# Reading a nanobody's interface with L-rhamnose mutarotase

The target is L-rhamnose mutarotase from Streptomyces, and the binder is a 124-residue nanobody.

Target sequence: MRDFAFTLPIPDERVQELRDLLTEVRRPERISGLARRARHAGYHRERMFVQTGESGSFLIVYLEFDEDTDPLEFQKRLMSYQDEWTAWWDPQYTSFFQGDLAPHAELLFAWDHDE

Starting design: QVQLQESGGGLVQAGGSLRLSCAASGRTDSRYSMGWFRQAPGKEREFVAAIMLDNGSTYDADSVKGRFAISRDNAKNTVYLQMNSLKPEDTAVYYCAAKALNEGGNYYTFTQYWGQGTQVTVSS

Modelled complex:
Amino acid sequence: MRDFAFTLPIPDERVQELRDLLTEVRRPERISGLARRARHAGYHRERMFVQTGESGSFLIVYLEFDEDTDPLEFQKRLMSYQDEWTAWWDPQYTSFFQGDLAPHAELLFAWDHDE
Amino acid sequence: QVQLQESGGGLVQAGGSLRLSCAASGRTDSRYSMGWFRQAPGKEREFVAAIMLDNGSTYDADSVKGRFAISRDNAKNTVYLQMNSLKPEDTAVYYCAAKALNEGGNYYTFTQYWGQGTQVTVSS
Repeated sequence: MRDFAFTLPIPDERVQELRDLLTEVRRPERISGLARRARHAGYHRERMFVQTGESGSFLIVYLEFDEDTDPLEFQKRLMSYQDEWTAWWDPQYTSFFQGDLAPHAELLFAWDHDE
Repeated sequence: QVQLQESGGGLVQAGGSLRLSCAASGRTDSRYSMGWFRQAPGKEREFVAAIMLDNGSTYDADSVKGRFAISRDNAKNTVYLQMNSLKPEDTAVYYCAAKALNEGGNYYTFTQYWGQGTQVTVSS
């Protein structure tokens, strides 16, 4: 598969903290570390969204792989990767998690306008 | 569990060299990366270097790039940190670290394991 997605429940009161973290990732010195991890893990596009409603807040993550990839092998490469950037990123990002992460989402439909 | 044992710390003059070793034991079949962190008194623990055990790729902190080199001996389950051109600001407790993946359900998580630390002191 080339598309990988999952969701993560986020406490409503921590949504602003997540926005601030992702703003920091955009700084040049931080984004270069994300790029190194992306090359190691084998993806070239990432989108992160937060959705907030009456049922709570959810982080939505989408990744596009460079080539057809086993999602479990991708997760292994991503989660085992370690450098200066992950030393900064991992403690903050994992602080939003409680317990086991859900499986990746099933892709049901894909269509590109470029025919 | 993964156990990590550092060795090779000590006192060295500025400009000198030292090699740290970290031997891993226990659950080594799920260990995917190893590395070094350091902590000077009154400072936060900081990343130094890491090696990916699947393909041998290495990553160094900017503060040590060109002076320190991480390497491995898979037969001994050991990683090394070669430290050259040492400076007084390299003085710290050096900790071996390992990332081991926890398997569960359809989604992997990781555990970070730490050694006890070894003191490196660089004198002028």

All structures and binding effects described here come from computation, not experiment. Numbering is sequential along each chain and follows no antibody scheme.

The starting design gathers around the target's Tyr81–Gln82–Asp83 loop. Ser33 in CDR1 and Gln112 in CDR3 hydrogen-bond to target Gln82, while Ala50, Met52 and Tyr59 in CDR2 lie against the loop. Framework residues Phe37 and Phe47 cover target Ala87 and Glu84, respectively. In CDR3, Lys99 forms a salt bridge with target Asp90, and Leu101, Tyr108 and Phe110 rest on the helical surface around target Lys76 and Met79.

Every change is made in the binder. Each variant is built on, and compared with, the incumbent, meaning the best design so far.

## Around the target's Ser80 and Gln82

What would you expect from Gly35Phe/Tyr59Arg/Lys99Arg/Leu101Lys?

Result: Expect weaker binding. No reliable pose emerges, so the new contacts are unknown. The changes add bulk beside target Gln82, replace a ring lying on target Tyr81, alter the partner of target Asp90 and put a positive charge near target Lys76. Any of these could be responsible.

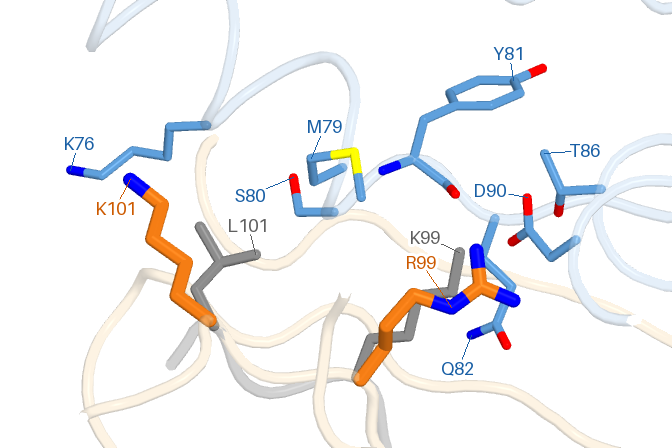
Lys99Arg and Leu101Lys, laid onto the earlier pose near target Lys76, Gln82 and Asp90, with old side chains gray, new ones orange and target residues blue. Dashes in these pictures mark polar contacts in a single prediction; only those that persist from model to model count as bonds in the text.

Does Gly35Asn alone leave binding intact?

Result: No, it is predicted to impair binding. Gly35 in CDR1 only grazes target Gln82, and with asparagine the complex cannot be placed with confidence. Glycine has no side chain, so this spot may simply lack room for one.

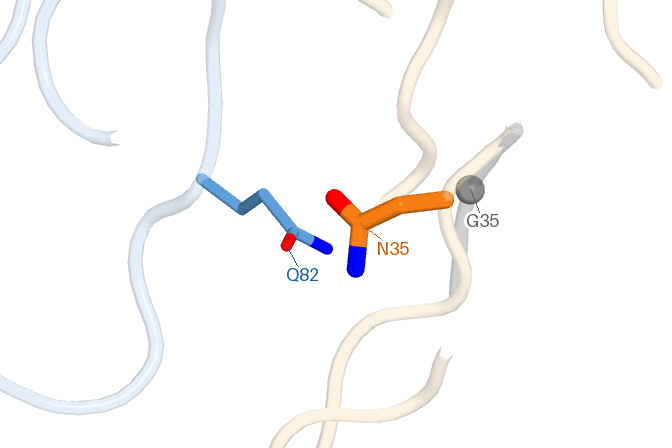
Gly35Asn, laid onto the earlier pose beside target Gln82.

How does Tyr32Arg change affinity for the target?

Result: It probably leaves it unchanged. Tyr32 in CDR1 has no consistent target contact. Arginine reaches target Ser80 but brings its positive charge close to target Lys76, and binder Phe110 loses contact with target Asp90. The gain and the costs may cancel.

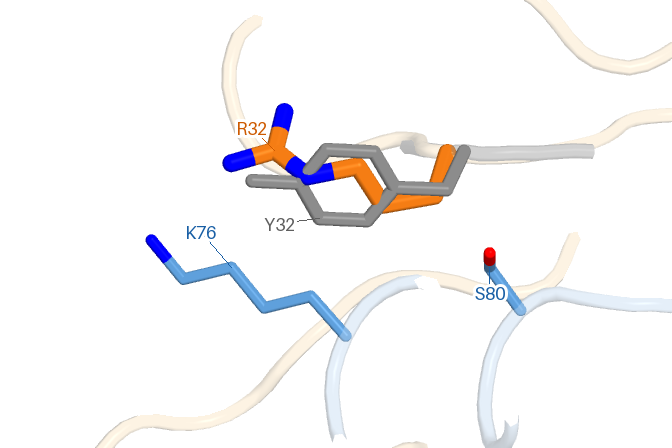
Tyr32Arg with target Lys76 and Ser80.

What's the likely effect of Lys99Asn?

Result: Likely a loss in binding, with no dependable pose. Lys99 lies along target Gln82, hydrogen-bonds to the backbone of target Tyr81 and pairs with target Asp90. Asparagine is shorter and neutral, so it plausibly gives up both reach and charge.

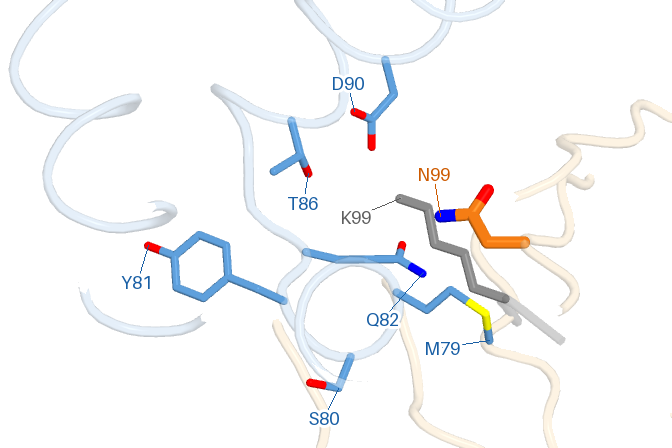
Lys99Asn with target Tyr81, Gln82 and Asp90.

Should Lys99Met go into an affinity-maturation round?

Result: It is optional, as predicted binding seems unaffected. Methionine gives up the lysine's polar bonds and settles against target Met79 in a different pose. A long, flexible side chain can apparently compensate for the salt bridge, though by binding another way. The starting design remains the incumbent.

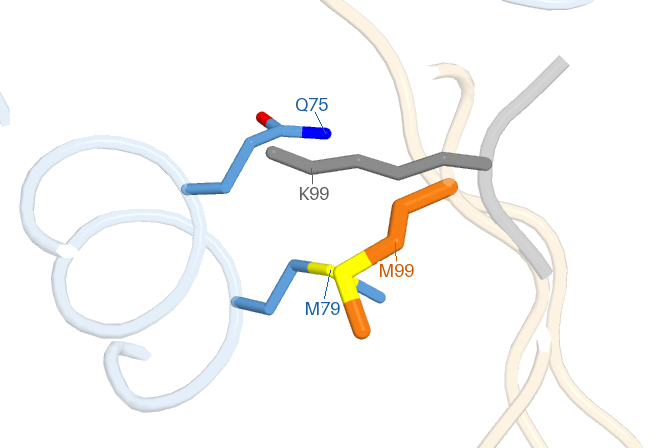
Lys99Met with target Gln75 and Met79, the old binder laid onto the new pose.

## CDR3 and CDR2 on neighboring surfaces

What would you expect if Leu101Ile/Tyr107Gln/Tyr108Trp/Phe110Met were applied to CDR3?

Result: Expect stronger binding, and this variant becomes the incumbent. Tyr108 touched target Leu72 and Lys76; the broader tryptophan also covers target Gln75, Met79 and Leu101. Met110 keeps target Met79, trading target Asp90 and Thr94 for Ser80. Ile101 retains only target Lys76, and Gln107 gives up the tyrosine's hold on target Gln75 and Leu101.

Binder Glu103 also gains a salt bridge with target Lys76. The loop may fit better overall, but no single change can take the credit.

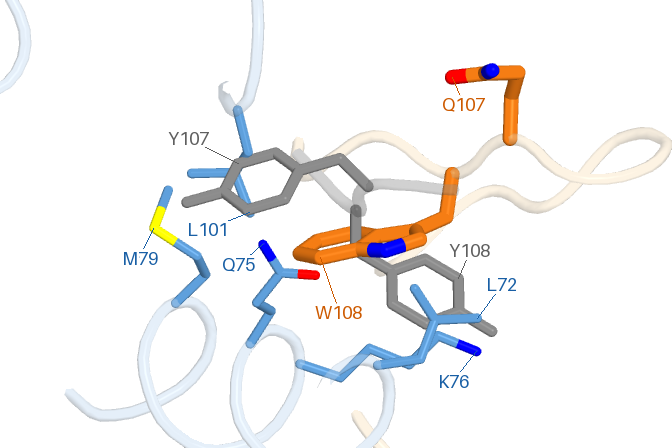
Tyr108Trp and Tyr107Gln with target Leu72, Gln75, Lys76, Met79 and Leu101, the old binder laid onto the new pose.

Does Tyr59Thr leave binding intact?

Result: Yes, and it is predicted to improve it, so the change is carried forward. Threonine keeps this CDR2 position against target Tyr81 and Asp83 and adds a hydrogen bond to the backbone of target Gln82. Its short, hydroxyl-bearing side chain seems better suited to that backbone, even though binder Lys99 loses its bond to target Tyr81.

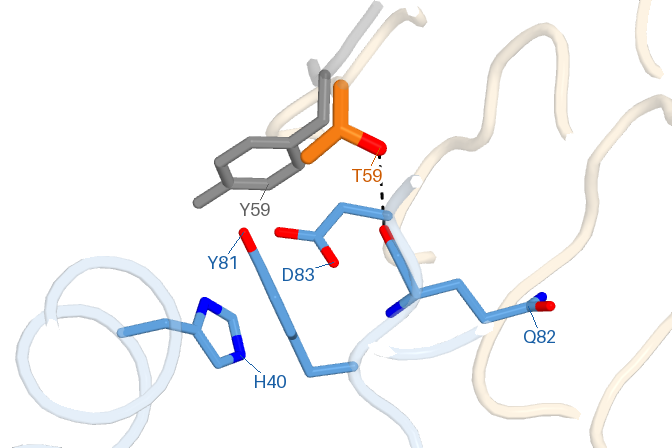
Tyr59Thr with target Tyr81, Gln82 and Asp83.

How does Thr59Tyr/Gln107Tyr/Trp108Tyr/Thr111Lys change affinity?

Result: It probably lowers it. Tyr59 forfeits the backbone bond to target Gln82, and Tyr108 merely brushes target Met79 and Asp100, where tryptophan lay broadly on the helix. Lys111, like the threonine before it, finds no lasting partner. Tyr107 regains target Gln75 and Leu101, and binder Tyr32 bonds to target Lys76, but these gains apparently fall short.

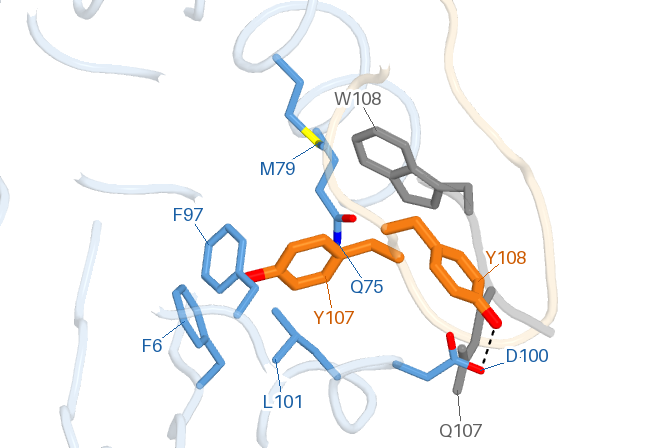
Trp108Tyr and Gln107Tyr with target Gln75, Met79, Asp100 and Leu101, the old binder laid onto the new pose.

## Individual positions across the three CDRs

What's the likely effect of Ser33Pro?

Result: Likely a large loss in binding, and no credible pose remains. Ser33 hydrogen-bonds to target Gln82 and to the backbone of target Ser80. Proline has neither a hydroxyl nor a backbone NH to donate, and its ring could also distort CDR1.

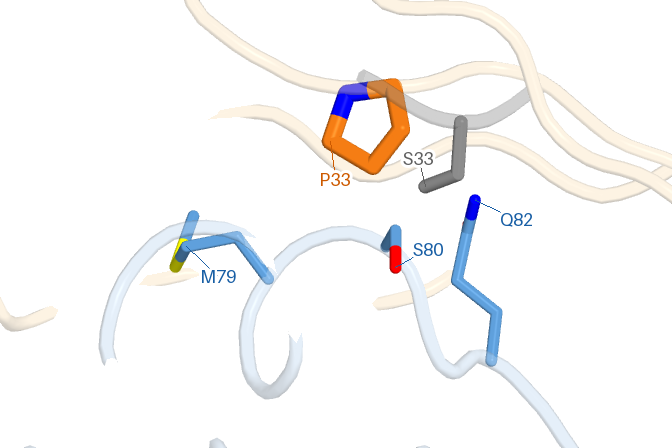
Ser33Pro with target Met79, Ser80 and Gln82.

Should Trp108Tyr, on its own, go into affinity maturation?

Result: It is optional, since modelled binding is about the same. Tyrosine keeps target Gln75, Lys76 and Met79, lets go of target Leu101, and both touches target Leu72 and bonds to its backbone. Binder Lys99 and Gln107 gain bonds to the backbones of target Tyr81 and Leu101, respectively. Either ring seems to serve, and the incumbent keeps tryptophan.

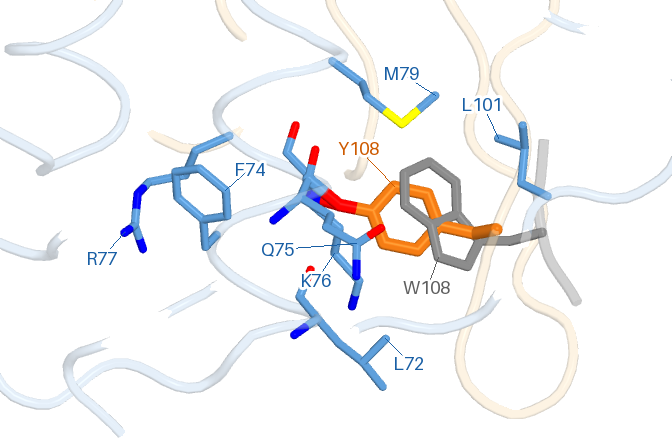
Trp108Tyr with target Leu72, Gln75, Lys76, Met79 and Leu101.

What would you expect from Asn55His?

Result: Expect roughly unchanged binding. Both residues make only glancing contact with target His40, so this CDR2 position probably contributes little.

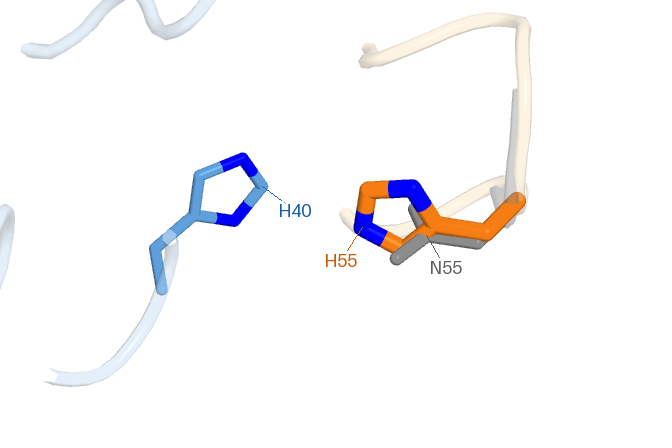
Asn55His beside target His40.

Does Trp108Ser leave binding intact?

Result: Yes, and predicted binding improves, making this the incumbent. The ring's contacts with target Gln75, Lys76 and Met79 disappear, and Ser108 instead forms a backbone-to-backbone hydrogen bond with target Leu101. Binder Ile101 now touches that leucine too, Tyr32 bonds to target Lys76, and Ser33 sits against target Ser80.

Removing the bulk may let CDR3 settle against the target's Gly99–Leu101 loop. A side chain with extensive contacts is not necessarily the best occupant of its position.

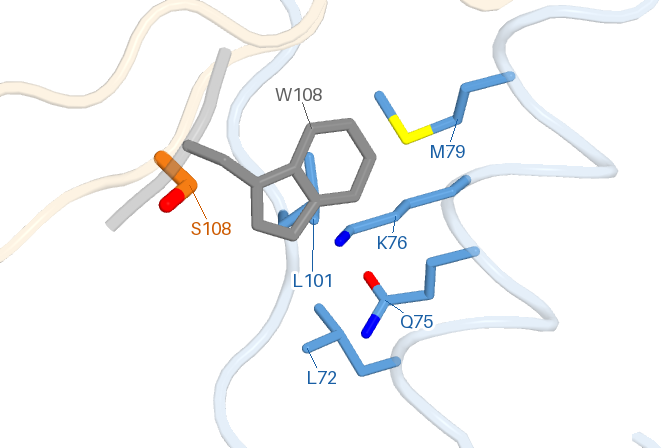
Trp108Ser with target Gln75, Lys76, Met79 and Leu101.

## The target's Gly99–Leu101 loop

How does Ala50Lys/Asn55Thr/Ser108Tyr/Thr109Ile change affinity?

Result: It probably lowers it sharply, and the pose becomes uncertain. In the incumbent, Thr109 rests on target Gly99 and Asp100 and hydrogen-bonds to the aspartate, which isoleucine's side chain cannot do. Lysine may crowd target Gln82 where Ala50 fits, and tyrosine returns bulk to position 108. These effects, and any from Thr55 near target His40, cannot be separated.

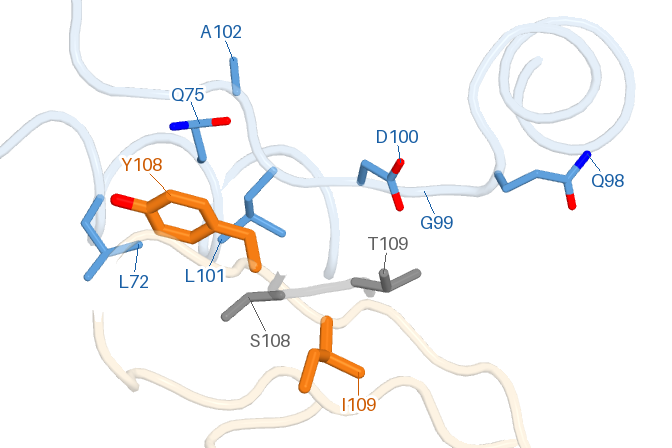
Ser108Tyr and Thr109Ile, laid onto the earlier pose near target Gly99, Asp100 and Leu101.

What's the likely effect of Ser33Pro/Thr59Tyr/Thr109Gly/Met110Phe?

Result: Likely a large loss in binding, again without a trustworthy pose. Ser33Pro was very damaging by itself and could suffice. The variant also removes the threonines that bond to target Gln82 and Asp100, and replaces Met110, which lies on target Lys76, Met79 and Ser80 while pairing its backbone with target Gly99.

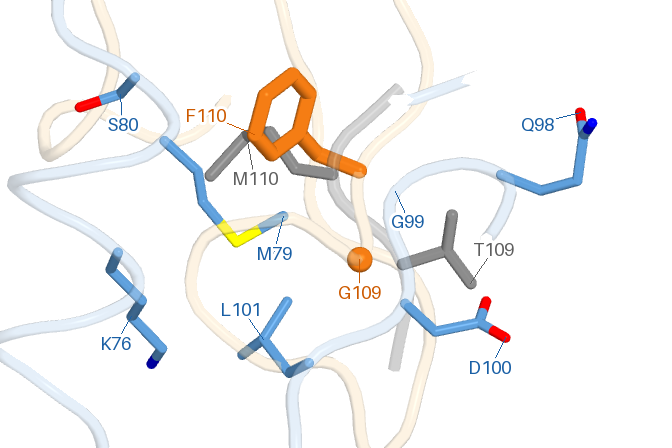
Met110Phe and Thr109Gly, laid onto the earlier pose near target Met79, Gly99 and Asp100.

## The CDR1 and CDR2 flanks

Should Tyr32Arg go into affinity maturation on this incumbent?

Result: It is optional; predicted binding seems unaffected. Tyr32 now touches target Lys76 and Ser80 and hydrogen-bonds to the lysine. Arginine keeps both contacts but trades the bond for a salt bridge with target Glu73, while binder Glu103 pairs with target Lys76. Repulsion between the arginine and that lysine may offset these gains, and tyrosine stays.

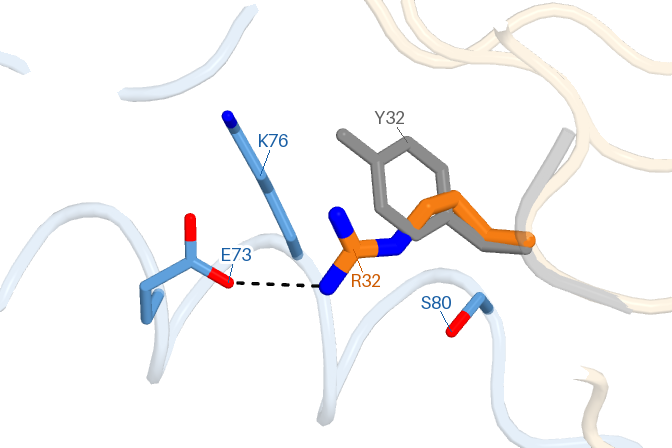
Tyr32Arg with target Glu73, Lys76 and Ser80.

What would you expect from Thr59Tyr alone?

Result: Expect much weaker binding. Tyrosine still touches target Tyr81 and Asp83 but loses the bond to the backbone of target Gln82. Binder Met52 gains contact with Gln82, yet Ser33 no longer nestles against target Ser80, and Gln107 loses both target Asp100 and its bond to target Leu101. The ring may shift the binder enough to loosen distant contacts.

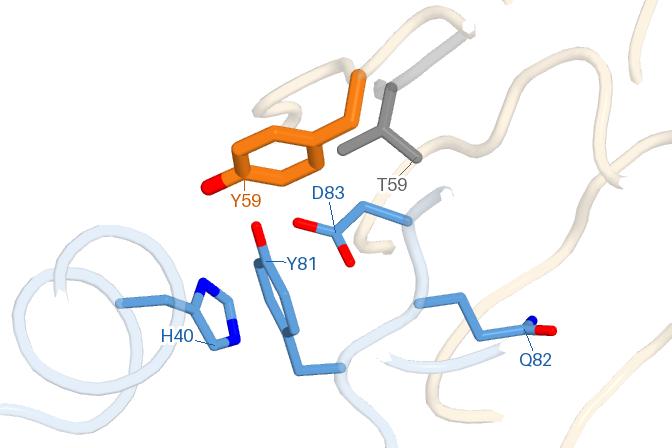
Thr59Tyr with target Tyr81, Gln82 and Asp83.

## What this target wants from a binder

The best design is the incumbent established by Trp108Ser. Relative to the start it carries Tyr59Thr/Leu101Ile/Tyr107Gln/Tyr108Ser/Phe110Met. Its interface is modelled with confidence, and it is predicted to bind far better.

Final design: QVQLQESGGGLVQAGGSLRLSCAASGRTDSRYSMGWFRQAPGKEREFVAAIMLDNGSTTDADSVKGRFAISRDNAKNTVYLQMNSLKPEDTAVYYCAAKAINEGGNQSTMTQYWGQGTQVTVSS

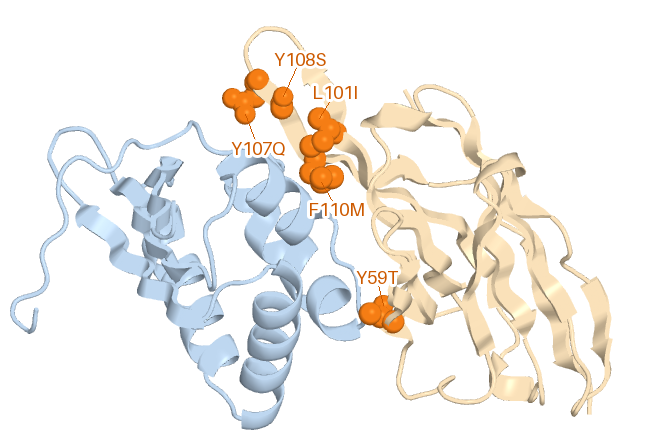
The final complex, with the target pale blue, the binder pale orange and side chains that differ from the start as orange spheres.

Around target Ser80–Asp83, the predictions favor small hydrogen-bonding side chains: serine at binder position 33 and threonine at 59. Gly35 and Ala50 stay small beside target Gln82, and Gln112 bonds to it. Position 99 appears to want length, with lysine reaching target Asp90 and methionine comparable in another pose.

Along target Gly99–Leu101, they favor serine over a large ring at binder position 108, with Gln107, Ser108 and Met110 bonding to the target's backbone and Thr109 to target Asp100. Nonpolar Ile101 and Met110 cover the helix around target Lys76, although their individual benefit is never isolated. Binder positions 32 and 55 tolerate the replacements tried.

The predictions argue most strongly against proline at binder position 33 and tyrosine at 59, and also against asparagine at 35 or 99. Overall, they favor a close fit to the backbone of the target's two loops over added aromatic bulk.